Designing an antibody Fv against a BON domain-containing protein

We start with an antibody Fv that sits across a helical stretch and the neighbouring loops of its target, a BON domain-containing protein from Hyphomicrobiales. Every structure and every effect on binding here is computed, not measured.

The target sequence is: MGALRHSIDQATAIQKDFEEAYANESGVVGIGISLNDKHDDLAINVQVSKQAIVQKLPKKFDGLDVVVDVVGAVRTF

The starting design is: VH: QVQLVQSGAEVKKPGASVKVSCKASGYTFTVRYIHWVRQAPGQGLEYMGWIDPHDGETNYAQKFQGRVTMTRDTSISTVYMEVRRLRSDDTAVYYCATRISYNFVWGQGTLVTVSS VL: DIVMTQSPSSLSASVGDRVTITCRASQNTNNPLHWYQHEPGKAPKLLIYANDKLYGGVTSRFSGSGSGTDFTLTISTLQPEDFATYYCLQYNAYISTFGGGTKVDIK

Structure prediction before any mutation:
């Protein structure tokens, strides 16, 4: 992954601090690392059980974007 | 090794401003926030806020909103913290810090004395 | 901003005593609480993170408990090297908040 602002090791260190600050939020299902929306850096990826929880999470943490996915896909027929 | 080196002690009069510098080394300057904390004589630690060195975004604790400004110069891996309209109760040691896995790495501190 | 109220502000105890220090948050933020030891002239030292987890290399004489708004640091058997000031801390993406500190003096 060329040209990213954070290495995976740097992002993982920030993820650990994020987990300590936010892992106890109700409805947080998982926390990991992904690309940010612009694909120019890594991001903290947070999986949440409900859309309403998105507003309880920051958009950025200690230099990484926070990208939130709502778990539980809408089923199509 | 991660190191934060701050500018030297300052003596100021009430109403003046002070600007403290914090130079980072031993890591990539733009990848983590720099935090500022102060400790008045005989008092506890008081959190002031943070700056993102990448884009200059800041966040200040409510007590300091409107009086504190943080800036950075990425070319010299340095952040600055300015307190305006100084009062005698702003006398404190001011620290910069960055986080590393649950913990802080601290600068050596800068004593700012505000006296008539 | 969250206010962290620590009790007591100071105490004196003998070597071997069990010491209990409390922090109360002004509101429940769901943020875990961390405990630091601070000796004059040194950087603060992390003891307990995330309410009750012992930081690596820290003696098991220290333990943490609590959740929500009420948190406790316990020193099970006070030693001469434990006299210091202790702070609780909560943080998130926006602010960090320290308690007012508890100075522990050895009799």

Binder residues carry HC or LC, for heavy or light chain, and all others belong to the target. Numbering runs sequentially along each chain, without an antibody scheme.

The heavy chain meets charge with opposite charge. In CDR-H2, HC Asp52, HC Asp55 and HC Glu57 form salt bridges with the target's Lys60. HC Arg32 in CDR-H1 pairs with Asp17 and Asp62, and HC Arg99 in CDR-H3 also reaches Asp17. The light chain mostly supplies packing, against Glu20, Ala21, Tyr22, Pro58 and Phe61.

Our first mutant combines HC Y33Q, HC D52P and HC E57Q. The tyrosine lies against Asp62 and Gly63, with a backbone hydrogen bond to Asp62, and both acids pair with Lys60. This mutant is predicted to bind worse than the start, which we keep. The Fv adopts a different pose, where HC Gln57 makes a backbone hydrogen bond to Arg5 and the other new residues only graze the target. Removing charged partners of Lys60 plausibly contributes.

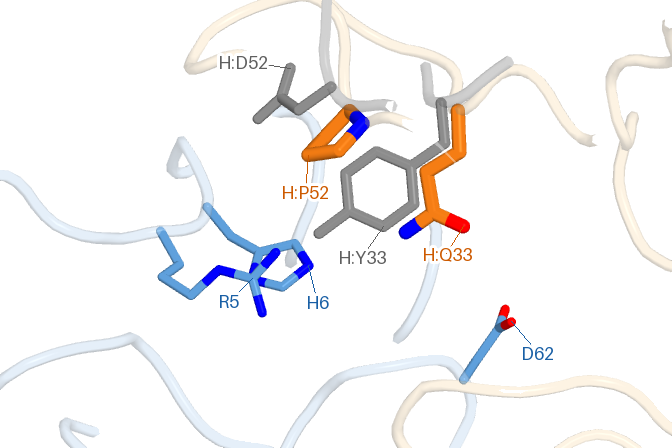
HC Y33Q and HC D52P near Arg5, His6 and Asp62, with the old binder laid onto the new pose, old side chains gray, new ones orange and target residues blue. In every panel, a dashed line is a polar contact in that particular model; the text follows the consensus of the predictions, so the two can differ.

Next come HC R32K, HC Y102H and LC L33V. Besides its salt bridges, the arginine rests on Ile14 and Asp62. The CDR-H3 tyrosine lies against Lys16 and Glu20 and makes a backbone hydrogen bond to Asp17, while the CDR-L1 leucine has no consistent contact. The combination is predicted to bind better and becomes the best design so far, carrying all three changes forward. HC Lys32 concentrates on Asp62, HC His102 keeps the backbone bond and adds a hydrogen bond to Glu20, and LC Val33 stays off the interface. A compact hydrogen-bond donor may suit this acidic helix face, though we cannot credit any single change.

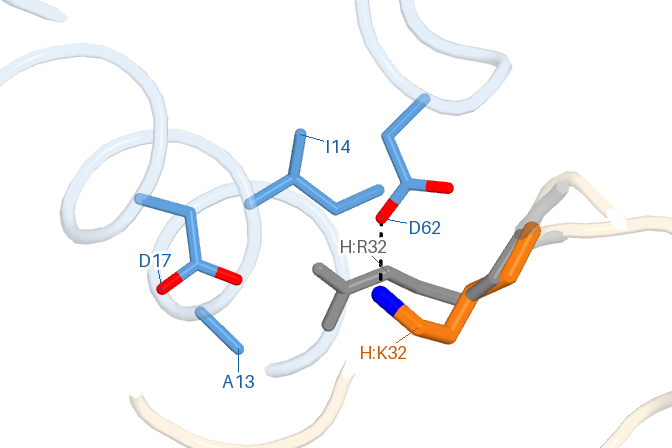
HC R32K with the target's Ala13, Ile14, Asp17 and Asp62.

On that background we try HC S101R in CDR-H3 and LC A50Y in CDR-L2, replacing small residues that just brush Asp17 and Glu20, respectively. Predicted binding is far worse, and both changes are dropped. The model cannot place this Fv reliably, so we have no new contacts to read. Perhaps there is too little room beside the helix for the added bulk.

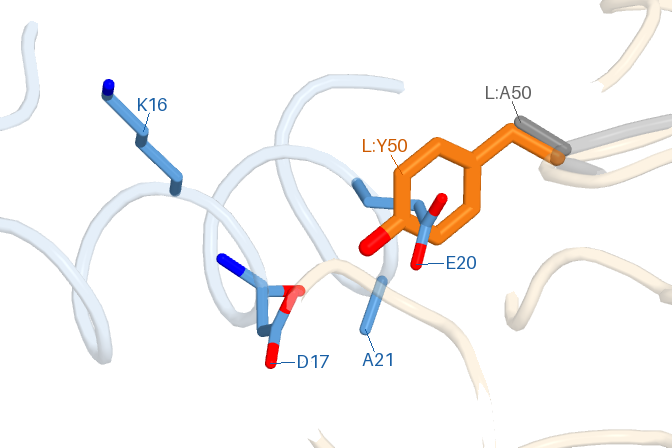
LC A50Y, laid onto the earlier design's pose, beside Lys16, Asp17, Glu20 and Ala21.

Now consider HC Y33R with LC N31I. The tyrosine touches Lys60, Asp62 and Gly63, and the CDR-L1 asparagine hydrogen-bonds to the backbone of Ala21. This pair is predicted to bind far worse than the best design so far. HC Arg33 holds only Asp62, LC Ile31 trades the hydrogen bond for contact with Tyr22, and HC Lys32 stops packing against Asp62. An arginine near an aspartate sounds attractive, but an aromatic ring may cover this loop better.

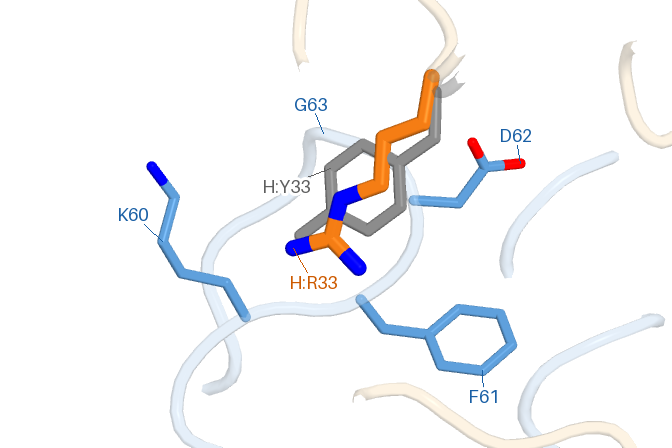
HC Y33R with the target's Lys60, Phe61, Asp62 and Gly63.

The next mutant changes neighbours in CDR-H1, HC V31T and HC K32L. The valine contacts His6 and Gln10, and the lysine pairs with Asp62. It is predicted to bind worse, so we set it aside. HC Thr31 adds a hydrogen bond to Gln10, but HC Leu32 hardly reaches the target. Although HC Arg99 picks up a salt bridge to Asp62, the hydrogen bonds from HC Tyr33 to Asp62 and HC His102 to Glu20 disappear. Losing the lysine's charge may unsettle the surrounding network.

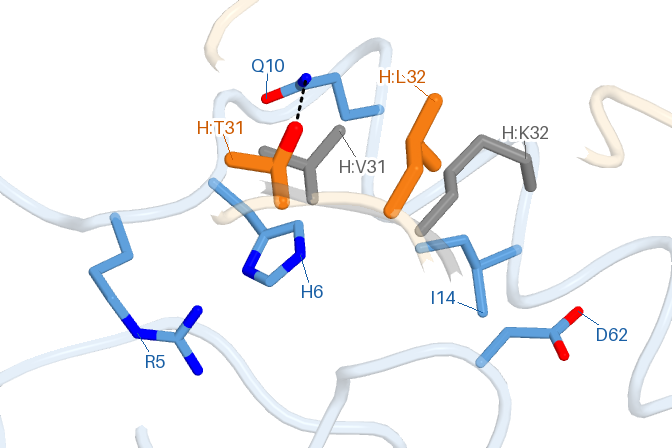
HC V31T and HC K32L among Arg5, His6, Gln10, Ile14 and Asp62.

What about HC K32R, HC N103D and LC T29S? The lysine engages Asp62, the CDR-H3 asparagine has no stable contact, and the CDR-L1 threonine skims Glu25. The prediction is worse binding than for the best design so far. The restored arginine regains Ile14 and Asp17, while HC His102 loses its backbone bond to Asp17. Neither of the other new residues engages the target. Arginine and that backbone bond coexisted at the start, so the contacts offer no clean explanation.

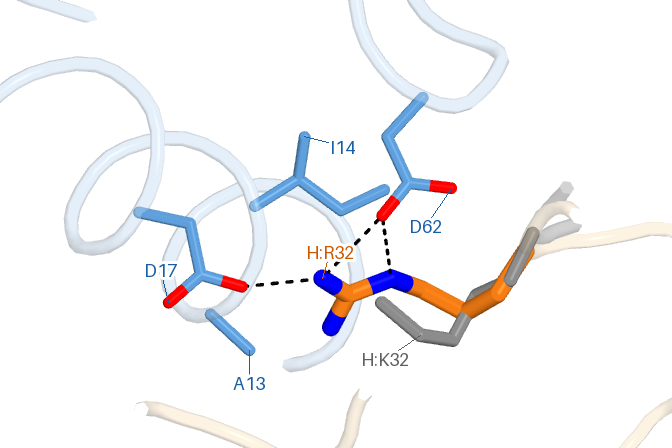
HC K32R with the target's Ala13, Ile14, Asp17 and Asp62.

We turn to two histidines, with HC H54D and HC H102N. The first, in CDR-H2, lies against Arg5 and hydrogen-bonds to it, and the second bonds to Asp17 and Glu20. The mutant is predicted to bind far worse, and no dependable pose emerges. The rings may offer a fit that smaller polar groups cannot, even an acid opposite an arginine.

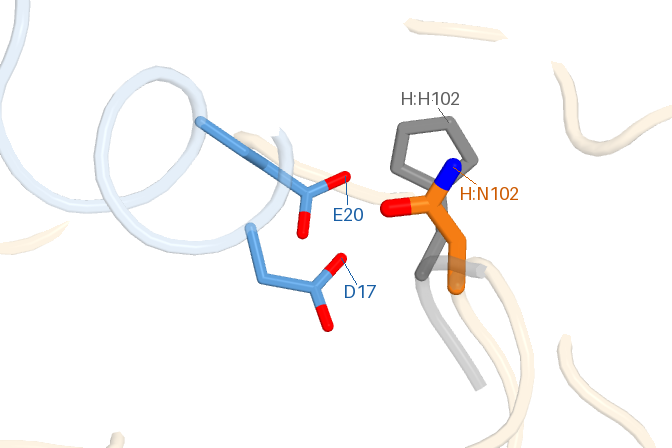
HC H102N, laid onto the earlier design's pose, near Asp17 and Glu20.

Then we have HC T28D and LC N30K. The CDR-H1 threonine hydrogen-bonds to Gln10, and the CDR-L1 asparagine to Glu25. This one is predicted to bind about as well as the best design so far, which stays in place. Both new side chains make only glancing contact, and LC Pro32 loses touch with Ala21. That suggests the two hydrogen bonds contribute little, as is common when water can substitute.

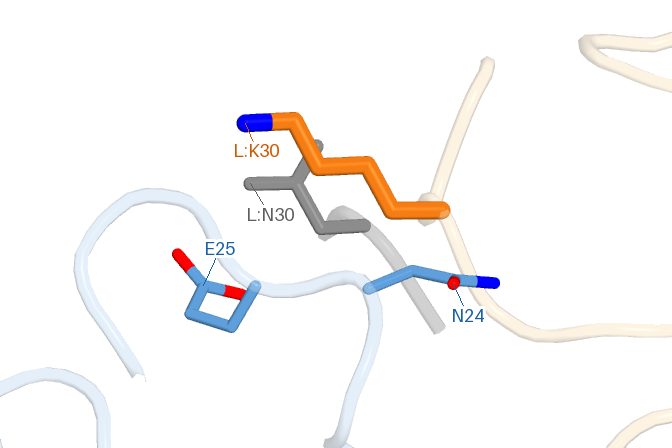
LC N30K beside the target's Asn24 and Glu25.

Within the light chain, we pair LC N31Y with LC N92K. The first asparagine bonds to the Ala21 backbone, and the second, in CDR-L3, lightly touches Tyr22 and Phe61. Binding is predicted to be far worse. Without a trustworthy pose, we can only suspect crowding at the helix or the cost of a charge beside aromatic residues.

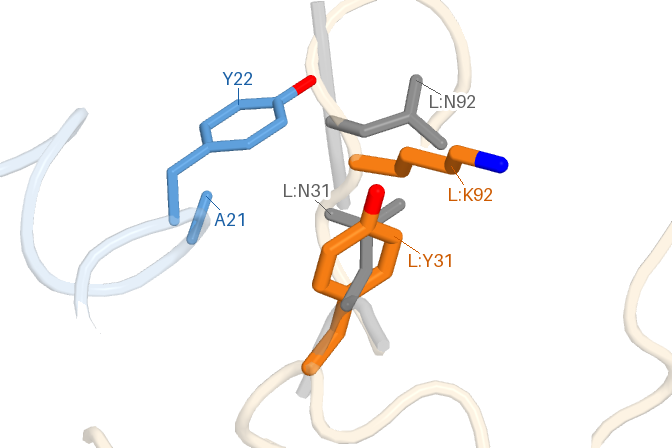
LC N31Y and LC N92K with the target's Ala21 and Tyr22.

Another mutant brings together HC V31T, LC T29A and LC Y94V. The valine sits against His6 and Gln10, the threonine grazes Glu25, and the CDR-L3 tyrosine rests on Pro58. It is predicted to bind worse and is not kept. HC Thr31 preserves the valine's contacts, but neither new light-chain residue holds the target. Aromatic rings stack well on proline, so losing that contact is a plausible cost.

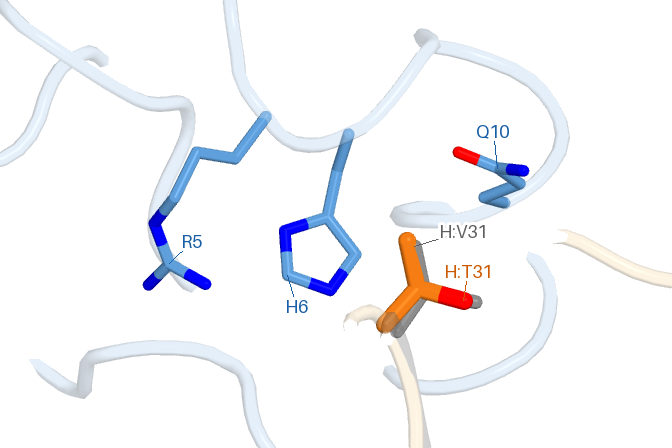
HC V31T with the target's Arg5, His6 and Gln10.

Now take HC R99P, LC N31V and LC A50R. Here the arginine forms salt bridges with Asp17 and Glu20, the asparagine bonds to Ala21, and the alanine just reaches Glu20. The result is predicted to bind far worse, with no reliable placement on the target. Proline removes a charge facing the acidic helix and restricts the CDR-H3 backbone, though either light-chain change could also matter.

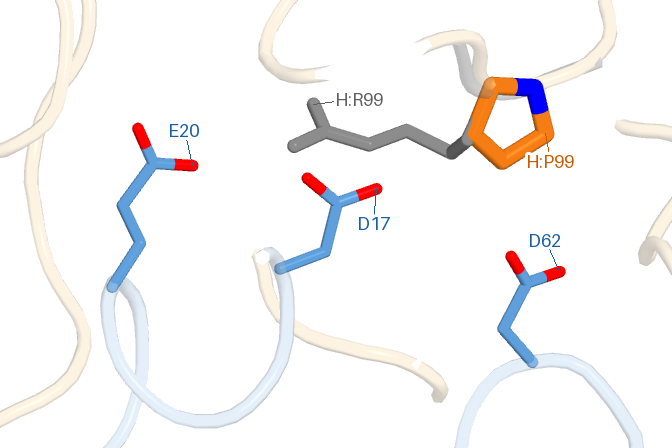
HC R99P, laid onto the earlier design's pose, near Asp17, Glu20 and Asp62.

Next are HC Y33L and HC S101D. The tyrosine spans Lys60, Asp62 and Gly63, while the serine brushes Asp17. Against the best design so far, this mutant is predicted to bind worse. HC Leu33 still touches Asp62 and Gly63, but loses Lys60 and the backbone bond, and HC Asp101 finds no steady partner. HC Lys32 releases Asp62, which HC Arg99 and LC Tyr91 take up. Leucine may support the loop less well, and the acidic helix may repel the added aspartate.

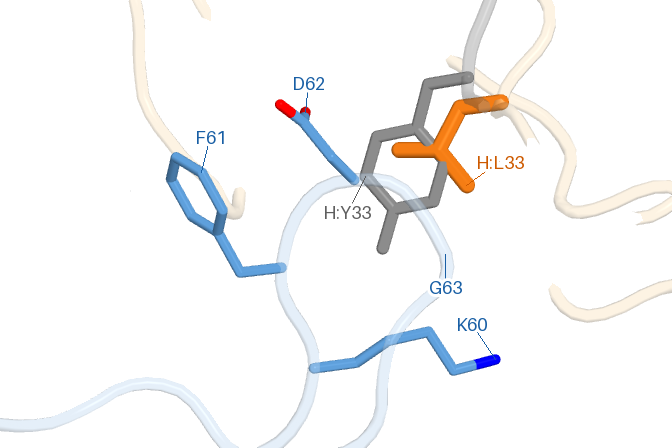
HC Y33L with the target's Lys60, Phe61, Asp62 and Gly63.

We move to HC V31T with HC S101T, replacing the valine on His6 and Gln10 and the serine near Asp17. This mutant is predicted to bind far better, and both changes enter the best design so far. HC Thr31 keeps its packing and backbone bond with His6, and HC Thr101 now rests on Lys16. Some contacts vanish, including HC Tyr33 with Lys60 and the LC Asn31 bond to Ala21. The extra methyl group of HC Thr101 may improve the fit against the helix, but neither change is tested alone, and the contacts do not explain so large a gain.

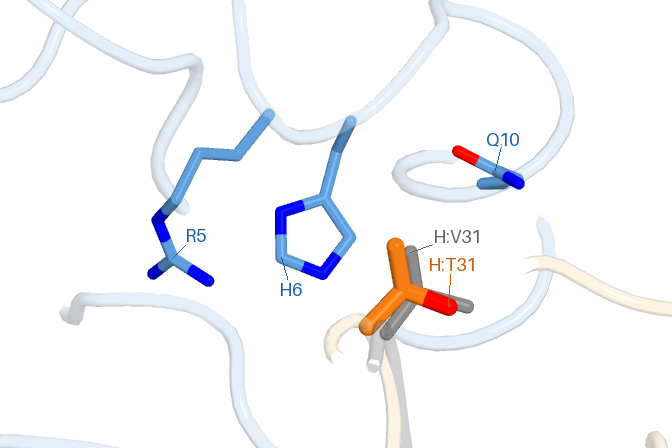
HC V31T beside the target's Arg5, His6 and Gln10.

From this design we make HC T30S and HC D55N. The CDR-H1 threonine has a backbone hydrogen bond to Arg5, and the aspartate pairs with Lys60. The prediction is far worse binding, so neither change stays. HC Ser30 retains the backbone bond, but HC Asn55 scarcely meets Lys60, and HC Tyr33 loses contact with Phe61. Asparagine has aspartate's shape without its charge, which makes the missing salt bridge the likelier cause.

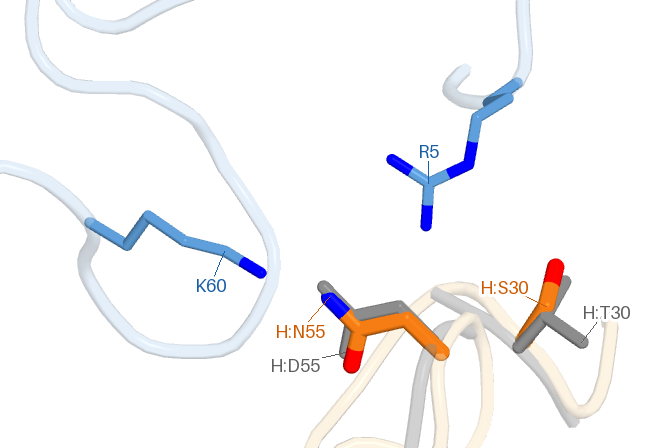
HC T30S and HC D55N with the target's Arg5 and Lys60.

Consider also HC D52N with LC N30T. This aspartate pairs with Lys60, and the asparagine only skims Asn24. The mutant is predicted to bind far worse than the best design so far, and its pose is uncertain. A weakened acidic cluster around Lys60 is a reasonable inference, though the light-chain change cannot be excluded.

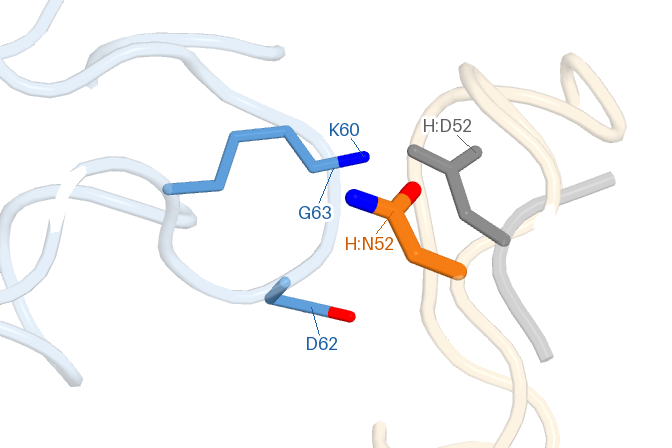
HC D52N, laid onto the earlier design's pose, near Lys60, Asp62 and Gly63.

The best design overall therefore carries HC V31T, HC R32K, HC S101T, HC Y102H and LC L33V. It is predicted to bind far better than the start, with a confidently modelled interface.

Its sequence is: VH: QVQLVQSGAEVKKPGASVKVSCKASGYTFTTKYIHWVRQAPGQGLEYMGWIDPHDGETNYAQKFQGRVTMTRDTSISTVYMEVRRLRSDDTAVYYCATRITHNFVWGQGTLVTVSS VL: DIVMTQSPSSLSASVGDRVTITCRASQNTNNPVHWYQHEPGKAPKLLIYANDKLYGGVTSRFSGSGSGTDFTLTISTLQPEDFATYYCLQYNAYISTFGGGTKVDIK

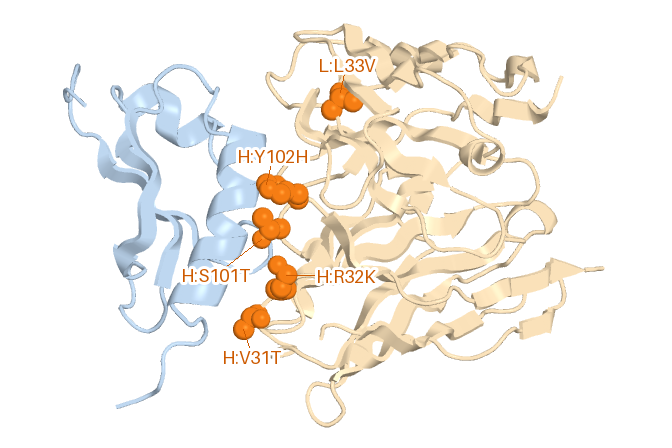
The whole final complex, with the target pale blue, the binder pale orange and side chains that differ from the start as orange spheres.

So what does this target want? Remembering that the changes always came in groups, the predictions favor acids at HC 52, 55 and 57 around Lys60, lysine at HC 32 for Asp62, and arginine at HC 99 for Asp17. They favor rings too: HC Tyr33 over the Phe61 to Gly63 loop, HC His54 on Arg5, HC His102 bonding to Glu20, and LC Tyr94 on Pro58. Small residues complete the fit, with HC Thr31 at His6, HC Thr101 at Lys16, and LC Ala93 among Tyr22, Pro58 and Phe61. The predictions argue against neutralizing those charges, giving up those rings, replacing LC Asn31 with hydrophobic residues, or adding bulk beside the helix at HC 101 and LC 50.